Replacements in a minibinder against a hydrogenase maturation protease

The target is a hydrogenase maturation protease from Alphaproteobacteria, or possibly one domain of it.

Target sequence: MAEGRLHVGIGNPLRRDDGVGPWVAQRLNQTGLRARIWQADGAGLIDLFDTEAALVLIDATRSGAPPGTLTRFDAMATPLPRPLFHNSTHEFGLAEVVEIARRLGRLPARLEVIGIEGADFTPGKGLSTTVRETARRLVSALREAT

Starting binder sequence: MPEDEDEDEDDEDEEELRKKIKKMIKYLDKIFGEEFADFLRYLFQQPDSFSDLKAFYKILKRVIKYIKKENNQ

Structure prediction before any mutation:
């Protein structure tokens, strides 16, 4: 019964590395972990915060870090770095949505946000090699943490 | 060439949207305090496009909807 957390892969699989969140979510599902793909706007995430006790959000970043850089944030402990998620995702507002939900008292009991720095965001399917390697390691780490 | 504006209640241009956002932030300031409102004002300065501004507006609209549901407004 240790599966309380839901993994949410955020992004667009038709934009190369912007699909890394969905890619990870699909792989976690194949291992029996709870995961889903999220393609709606960030505003809808507030509804998810109300229904889940523990969430892990996985999204691509575009911050200037080397491609494949993995960052993990305990959103209950500290605010998300606004420049990282504000300027680097295809969606305006993930860090903003999380902070707004915090002020509303609407964050789940546990919320982790994981970013994987992308290299290629042009139209098309498939992750770049470096990003895919990081994503595979992340899947393994998330499986082991269960 | 007769069609004048519809009394300017189009509500679709950027200026009108910015007015709505400022009003929403002022409302949230009263509920959550100055530090959060200043954070929202900082975010309000960041959008570079009309679509980013609309995304920010949608977030605030959803937040206010939640508050109204709880506060019976």
């Amino acid at each position: 019964m240790a599966e309380g957390r839901l993994h949410v892969g955020i992004g667009n699989p038709l934009r190369r590395d912007d699909g890394v969140g969905p890619w990870v979510a699909q792989r976690l599902n194949q291992t029996g972990l709870r995961a889903r793909i999220w393609q709606a706007d960030g505003a809808g995430l507030i509804d998810l915060f109300d229904t889940e006790a523990a969430l892990v959000l996985i999204d691509a970043t575009r911050s200037g870090a080397p491609p494949g850089t993995l960052t993990r944030f305990d959103a209950m402990a500290t605010p998300l770095p606004r420049p990282l998620f504000h300027n680097s995702t295809h969606e305006f507002g993930l860090a903003e949505v999380v902070e707004i939900a915090r002020r509303l008292g609407r964050l789940p009991a546990r919320l982790e946000v994981i970013g994987i720095e992308g290299a290629d965001f042009t139209p098309g399917k498939g992750l770049s090699t470096t990003v895919r390697e990081t994503a595979r390691r992340l899947v393994s780490a998330l499986r082991e943490a269960t | 060439m007769p069609e004048d504006e519809d009394e300017d209640e189009d509500d679709e241009d950027e200026e009108e949207l910015r007015k709505k956002i400022k009003k929403m932030i002022k409302y949230l300031d009263k509920i959550f305090g100055e530090e959060f409102a200043d954070f929202l004002r900082y975010l309000f300065q960041q959008p570079d496009s009309f679509s980013d501004l609309k995304a920010f507006y949608k977030i605030l609209k959803r937040v206010i909807k939640y508050i109204k549901k709880e506060n019976n407004q």

All structures and binding effects described here were inferred by computation, and none was observed experimentally.

1. The first mutant changed binder tyrosine 42 to glutamate and glutamate 70 to aspartate, a pair predicted to be neutral. Position 42, in helix 2, had no stable contact before or after. In helix 3, the shorter Asp70 kept the salt bridge to target Arg106. The starting design remained the current lead.

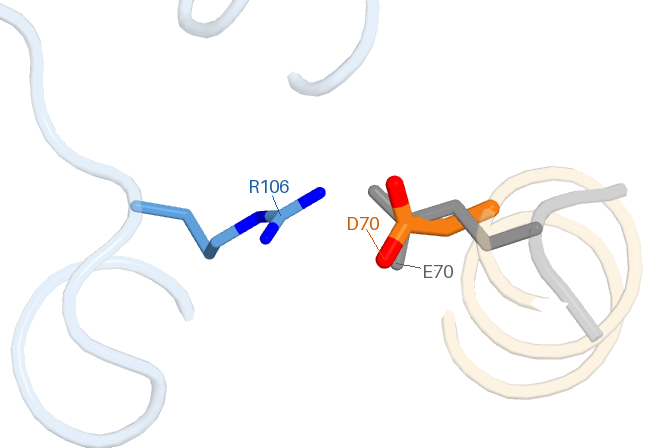
Glutamate 70 to aspartate beside target Arg106, with the old binder overlaid on the new pose, the old side chain gray, the new one orange and target residues blue. Each close-up shows one of several predicted models, with close polar atoms joined by dashes; the text follows the consensus of the predictions, so the two can differ.

2. Changing phenylalanine 32 to leucine, phenylalanine 36 to leucine and tyrosine 66 to histidine left the modelled interaction about as strong. Leu32 in helix 1 only grazed target Leu104, while Leu36 in helix 2 traded target Ile100 for Leu104 and stayed against Arg103. His66 in helix 3 gave up packing on target Ile46 but hydrogen-bonded to Asp47 and Arg106. Gains and losses may have balanced, and the lead stood.

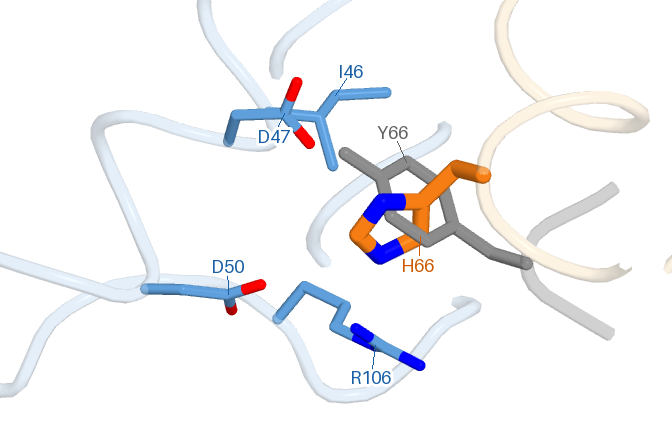
Tyrosine 66 to histidine, with target Ile46, Asp47, Asp50 and Arg106.

3. A mutant with phenylalanine 32 to isoleucine, phenylalanine 36 to methionine and alanine 55 to serine scored level with the lead in silico and was not kept. Ile32 still packed against target Leu104, and Met36 covered Ile100, Arg103 and Leu104. Ser55 in helix 3 lost the contact with target Phe92. Aromatic rings seemed dispensable at binder positions 32 and 36.

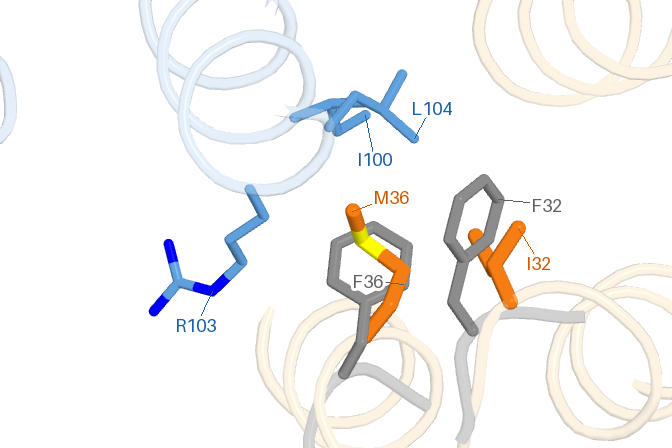
Phenylalanine 36 to methionine and phenylalanine 32 to isoleucine near target Ile100, Arg103 and Leu104, with the old binder overlaid on the new pose.

4. Together, phenylalanine 36 to proline, arginine 62 to glutamine and glutamate 70 to arginine were predicted to be deleterious. The complex could not be modelled reliably, so only the old contacts offered clues. Proline may have distorted helix 2 where it met target Ile100 and Arg103, and neither of the other new residues could preserve the salt bridges to target Asp47 and Arg106.

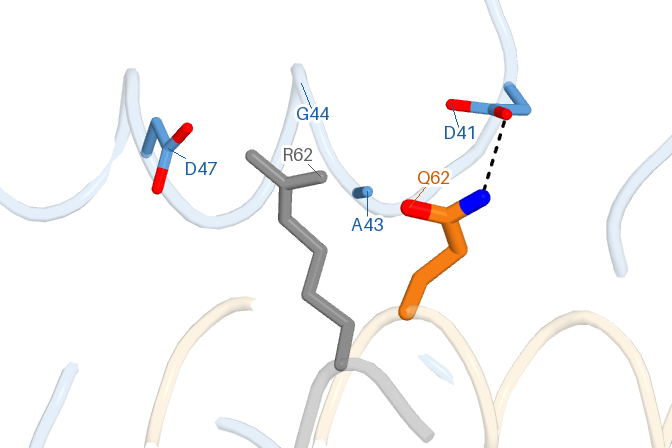
Arginine 62 to glutamine, with target Asp41, Ala43, Gly44 and Asp47.

5. The combination of leucine 40 to isoleucine, leucine 43 to phenylalanine and phenylalanine 56 to aspartate underperformed the lead in silico, again without a dependable pose. The original residues had rested on target Ile100, Glu96 and Phe92, respectively. Placing a carboxylate against the Phe92 ring was a plausible cost, though the two changes of shape in helix 2 could also have contributed.

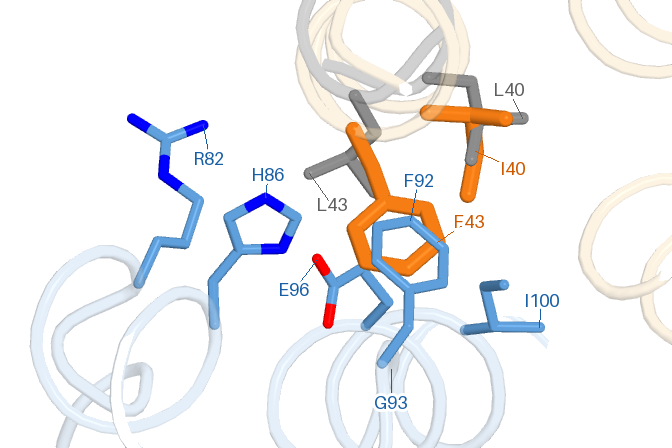
Leucine 43 to phenylalanine and leucine 40 to isoleucine, laid onto the earlier pose near target Phe92, Glu96 and Ile100.

6. With proline 47 to glutamine, aspartate 48 to serine and isoleucine 59 to valine, the modelled interaction became much stronger. The loop between binder helices 2 and 3 gained contacts at both replaced positions: Gln47 packed against target Phe92, and Ser48 hydrogen-bonded to Glu91, which an aspartate would tend to repel. In helix 3, Val59 touched target Phe92 and Ile100 as well as Ala43, suggesting that the smaller side chain seated better. Their shares of the gain could not be separated, and all three entered the new lead.

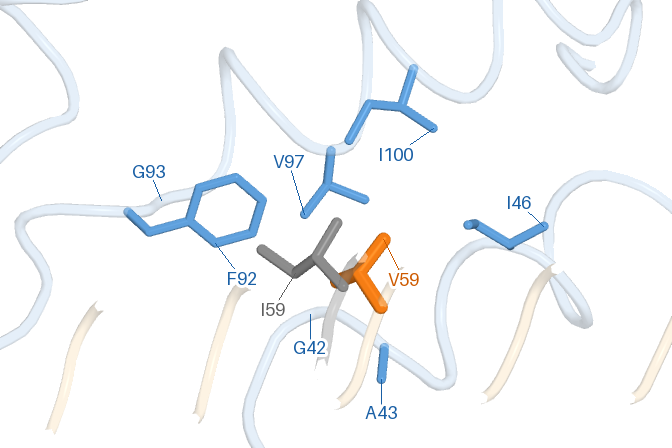
Isoleucine 59 to valine among target Gly42, Ala43, Ile46, Phe92, Val97 and Ile100.

7. The replacements phenylalanine 32 to lysine and aspartate 52 to serine were expected to help. Asp52 in helix 3 had hydrogen-bonded to the backbone of target Glu91, but at the price of bringing two negative charges together. Ser52 lost that bond and kept the packing, and relief from repulsion may have outweighed the loss. Lys32 still lay against target Leu104. This mutant became the current lead.

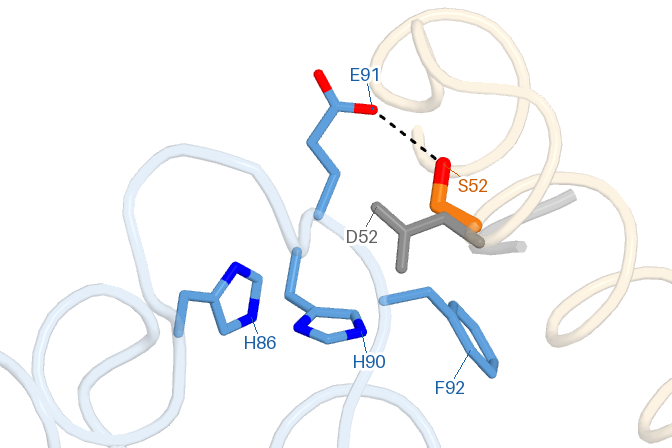
Aspartate 52 to serine, with target His86, His90, Glu91 and Phe92.

8. A mutant combining leucine 43 to phenylalanine, phenylalanine 56 to leucine and tyrosine 66 to glutamate scored far below the lead in the predictions. Phe43 kept target Glu96 but exchanged Ile100 for Phe92, which Leu56 also still touched. Glu66 hardly reached target Arg106, where tyrosine had packed, despite its complementary charge. Poorer packing at several sites was a possible explanation.

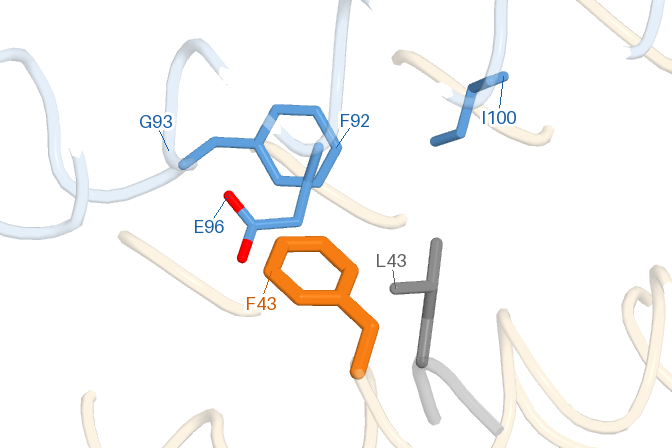
Leucine 43 to phenylalanine, with target Phe92, Gly93, Glu96 and Ile100.

9. Changing phenylalanine 39 to lysine and valine 59 to tyrosine was expected to hurt badly, and no trustworthy pose emerged. Phe39 in helix 2 had spanned target Glu99, Ile100 and Arg103, a surface that lysine would probably cover less well. Tyrosine may also have been too bulky for the space valine occupied by target Gly42, Ala43 and Phe92.

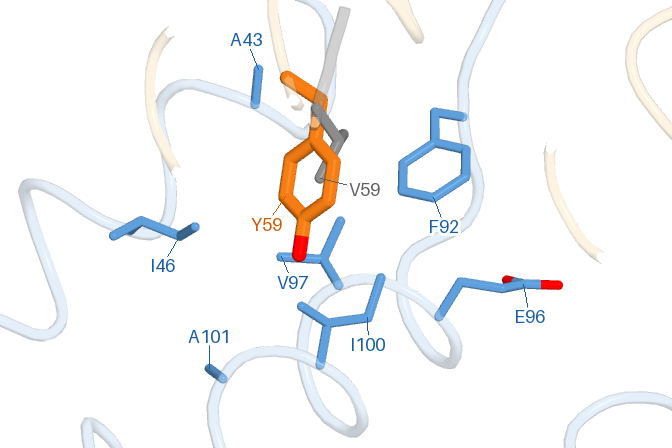
Valine 59 to tyrosine, with target Ala43, Ile46, Phe92, Val97 and Ile100.

10. The modelled interaction became much weaker with phenylalanine 39 to threonine, serine 48 to aspartate and valine 59 to alanine. Thr39 hydrogen-bonded to target Arg103 but no longer covered Glu99 or Ile100, and Ala59 retained only Phe92. Position 48 had no stable contact in either model, while its neighbor Gln47 came off target Phe92. New contacts elsewhere, including a salt bridge from binder Arg62 to target Asp41, apparently could not make up for the lost packing.

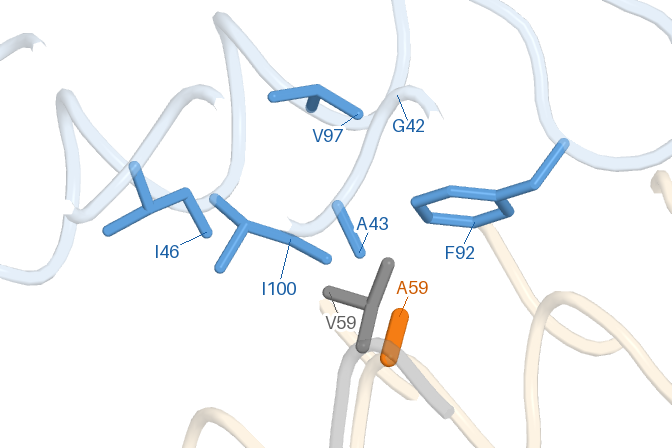
Valine 59 to alanine, with target Gly42, Ala43, Ile46, Phe92, Val97 and Ile100.

11. Phenylalanine 39 to proline, phenylalanine 56 to isoleucine and valine 63 to histidine were jointly predicted to be strongly deleterious. With no reliable pose, the cause stayed uncertain. Proline removed the ring over target Glu99, Ile100 and Arg103 and may have bent helix 2. The other replacements altered hydrophobic contacts from helix 3 to target Phe92 and Leu104.

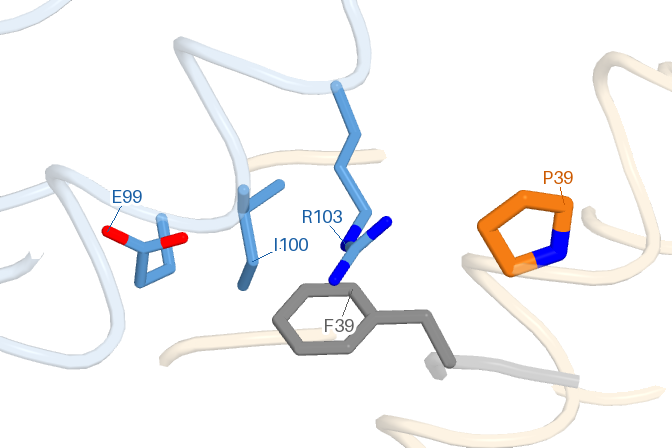
Phenylalanine 39 to proline, with target Glu99, Ile100 and Arg103.

12. Alanine 55 to asparagine with glutamate 70 to lysine made no clear difference to predicted binding, and neither was carried forward. Asn55 packed against target Asp41, whereas alanine had only brushed Phe92. Lys70 lost the salt bridge to target Arg106, so that bridge was either of little value or offset by the new packing.

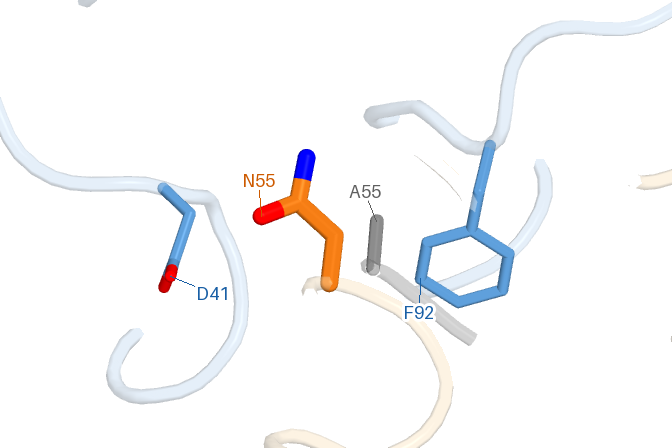
Alanine 55 to asparagine, with target Asp41 and Phe92.

13. The mutant carrying leucine 43 to lysine and glutamate 70 to aspartate scored below the lead in silico. Lys43 stayed against target Glu96, but lost Ile100 and brought its positive charge near Arg82. Asp70 kept its bridge to target Arg106 and had been tolerated in the first mutant, making position 43 the likelier cause.

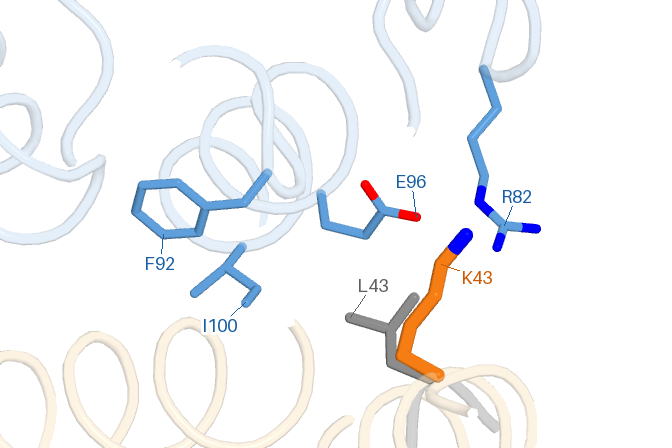
Leucine 43 to lysine, with target Arg82, Phe92, Glu96 and Ile100.

14. Aspartate 13 to leucine, arginine 62 to lysine and tyrosine 66 to isoleucine together outperformed the lead in silico. Lys62 preserved the salt bridge to target Asp47 and the contact with Ala43, and added packing on Ile46 and Asp47. Ile66 took over the contact with target Arg106, while binder Val59 shifted from target Ala43 to Ile100. A closer fit of helix 3 may have explained the gain, although position 13 in helix 1, which had no stable contact, could have acted indirectly. All three passed into the new lead.

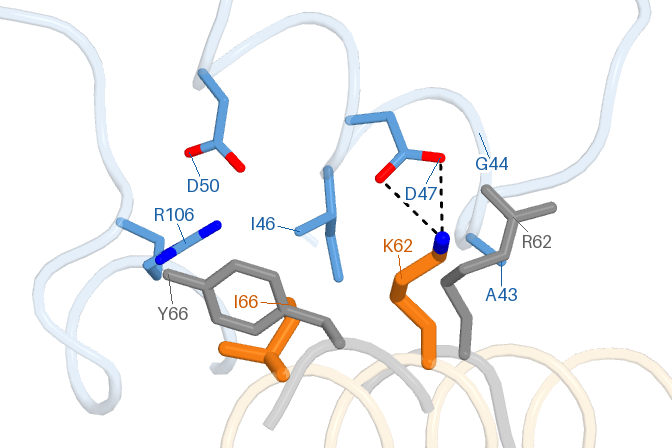
Arginine 62 to lysine and tyrosine 66 to isoleucine, with target Ala43, Ile46, Asp47 and Arg106.

15. Replacing three residues, aspartate 6 to glycine, glutamate 14 to valine and isoleucine 67 to leucine, was predicted to be neutral. Positions 6 and 14 in helix 1 made no lasting contact in either form. Leu67 in helix 3 met target Leu104 more fully than isoleucine had, but without evident benefit, and the lead was unchanged.

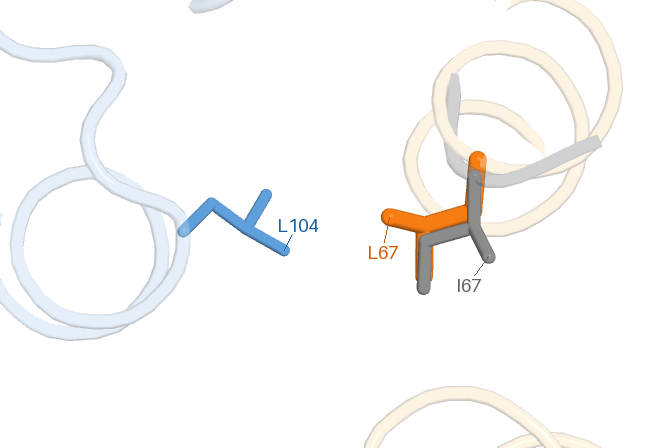
Isoleucine 67 to leucine beside target Leu104.

16. Leucine 40 to isoleucine, lysine 58 to isoleucine and valine 59 to isoleucine weakened the modelled interaction. Ile40 still packed against target Ile100, but Ile58 in helix 3 forfeited the salt bridge to Asp41, and Ile59 traded Ile100 for Ala43. Binder Gln47 also lost its hydrogen bond to the target Phe92 backbone, and binder Lys62 left target Ile46. Either the missing charge or the extra bulk at 59 could have unsettled the fit.

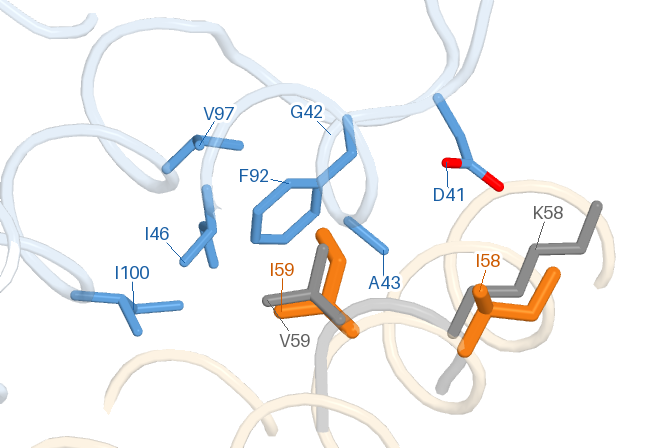
Valine 59 to isoleucine and lysine 58 to isoleucine, with target Asp41, Gly42, Ala43, Phe92 and Ile100.

17. Tyrosine 42 to methionine, serine 51 to isoleucine and valine 59 to leucine were expected to hurt considerably. Met42 lost the hydrogen bond that tyrosine made to target Arg82 in the lead, although binder Gln46 formed one instead. Ile51 in helix 3 gained packing on target Glu91. Leu59 touched target Ala43 and Ile100 but left Gly42 and Phe92, and the same Gln47 and Lys62 contacts vanished as in the previous mutant. That repetition suggested that a larger residue at 59 displaced its neighbors.

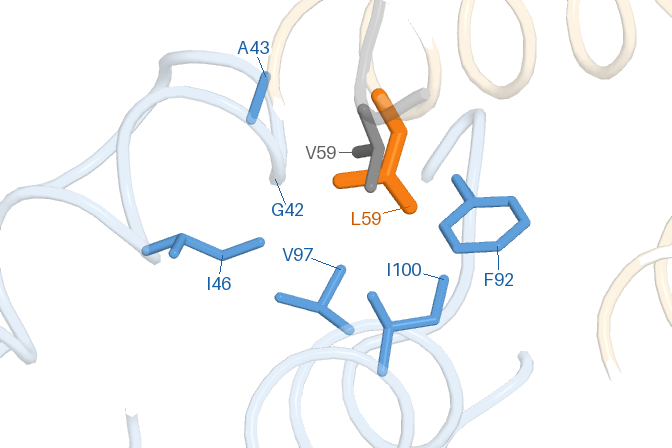
Valine 59 to leucine, with target Gly42, Ala43, Ile46, Phe92, Val97 and Ile100.

The best design overall was mutant 14, which also carried the replacements of mutants 6 and 7. It was predicted to bind far better than the starting design, with a confidently modelled interface.

Final binder sequence: MPEDEDEDEDDELEEELRKKIKKMIKYLDKIKGEEFADFLRYLFQQQSSFSSLKAFYKVLKKVIKIIKKENNQ

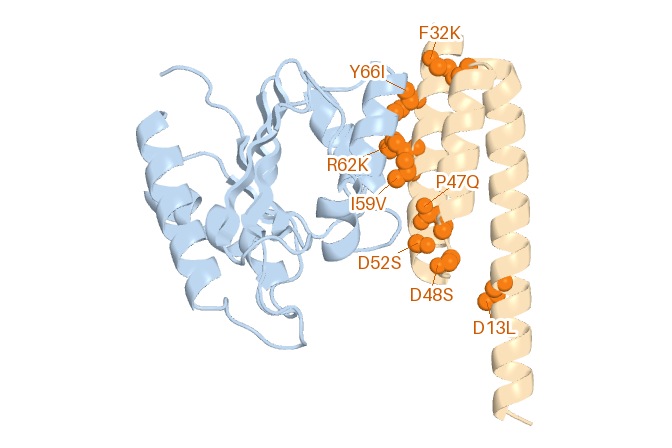
The final complex, with the target pale blue, the binder pale orange and side chains that differ from the start as orange spheres.

The predictions favored hydrophobic coverage of target Phe92, Ile100 and Leu104, with the caveat that every mutant combined several replacements. Binder Phe39, Leu40 and Leu43 covered target Ile100 from helix 2, while binder Phe56 met target Phe92 and binder Val63 met target Leu104. Position 36 tolerated phenylalanine, leucine or methionine. At 59, against target Gly42, Phe92 and Ile100, valine appeared to be the preferred size, since every mutant that made it larger or smaller underperformed in silico.

Around this core, the models favored neutral polar residues at binder positions 47, 48 and 52, facing target Glu91 and Phe92, and lysines at 58 and 62 to pair with target Asp41 and Asp47. Isoleucine at 66 sufficed against target Arg106, whereas the salt bridge from position 70 seemed optional. The predictions argued against acidic side chains near target Glu91, lysine at binder position 43 near target Arg82, proline within helix 2, and giving up the ring of binder Phe39.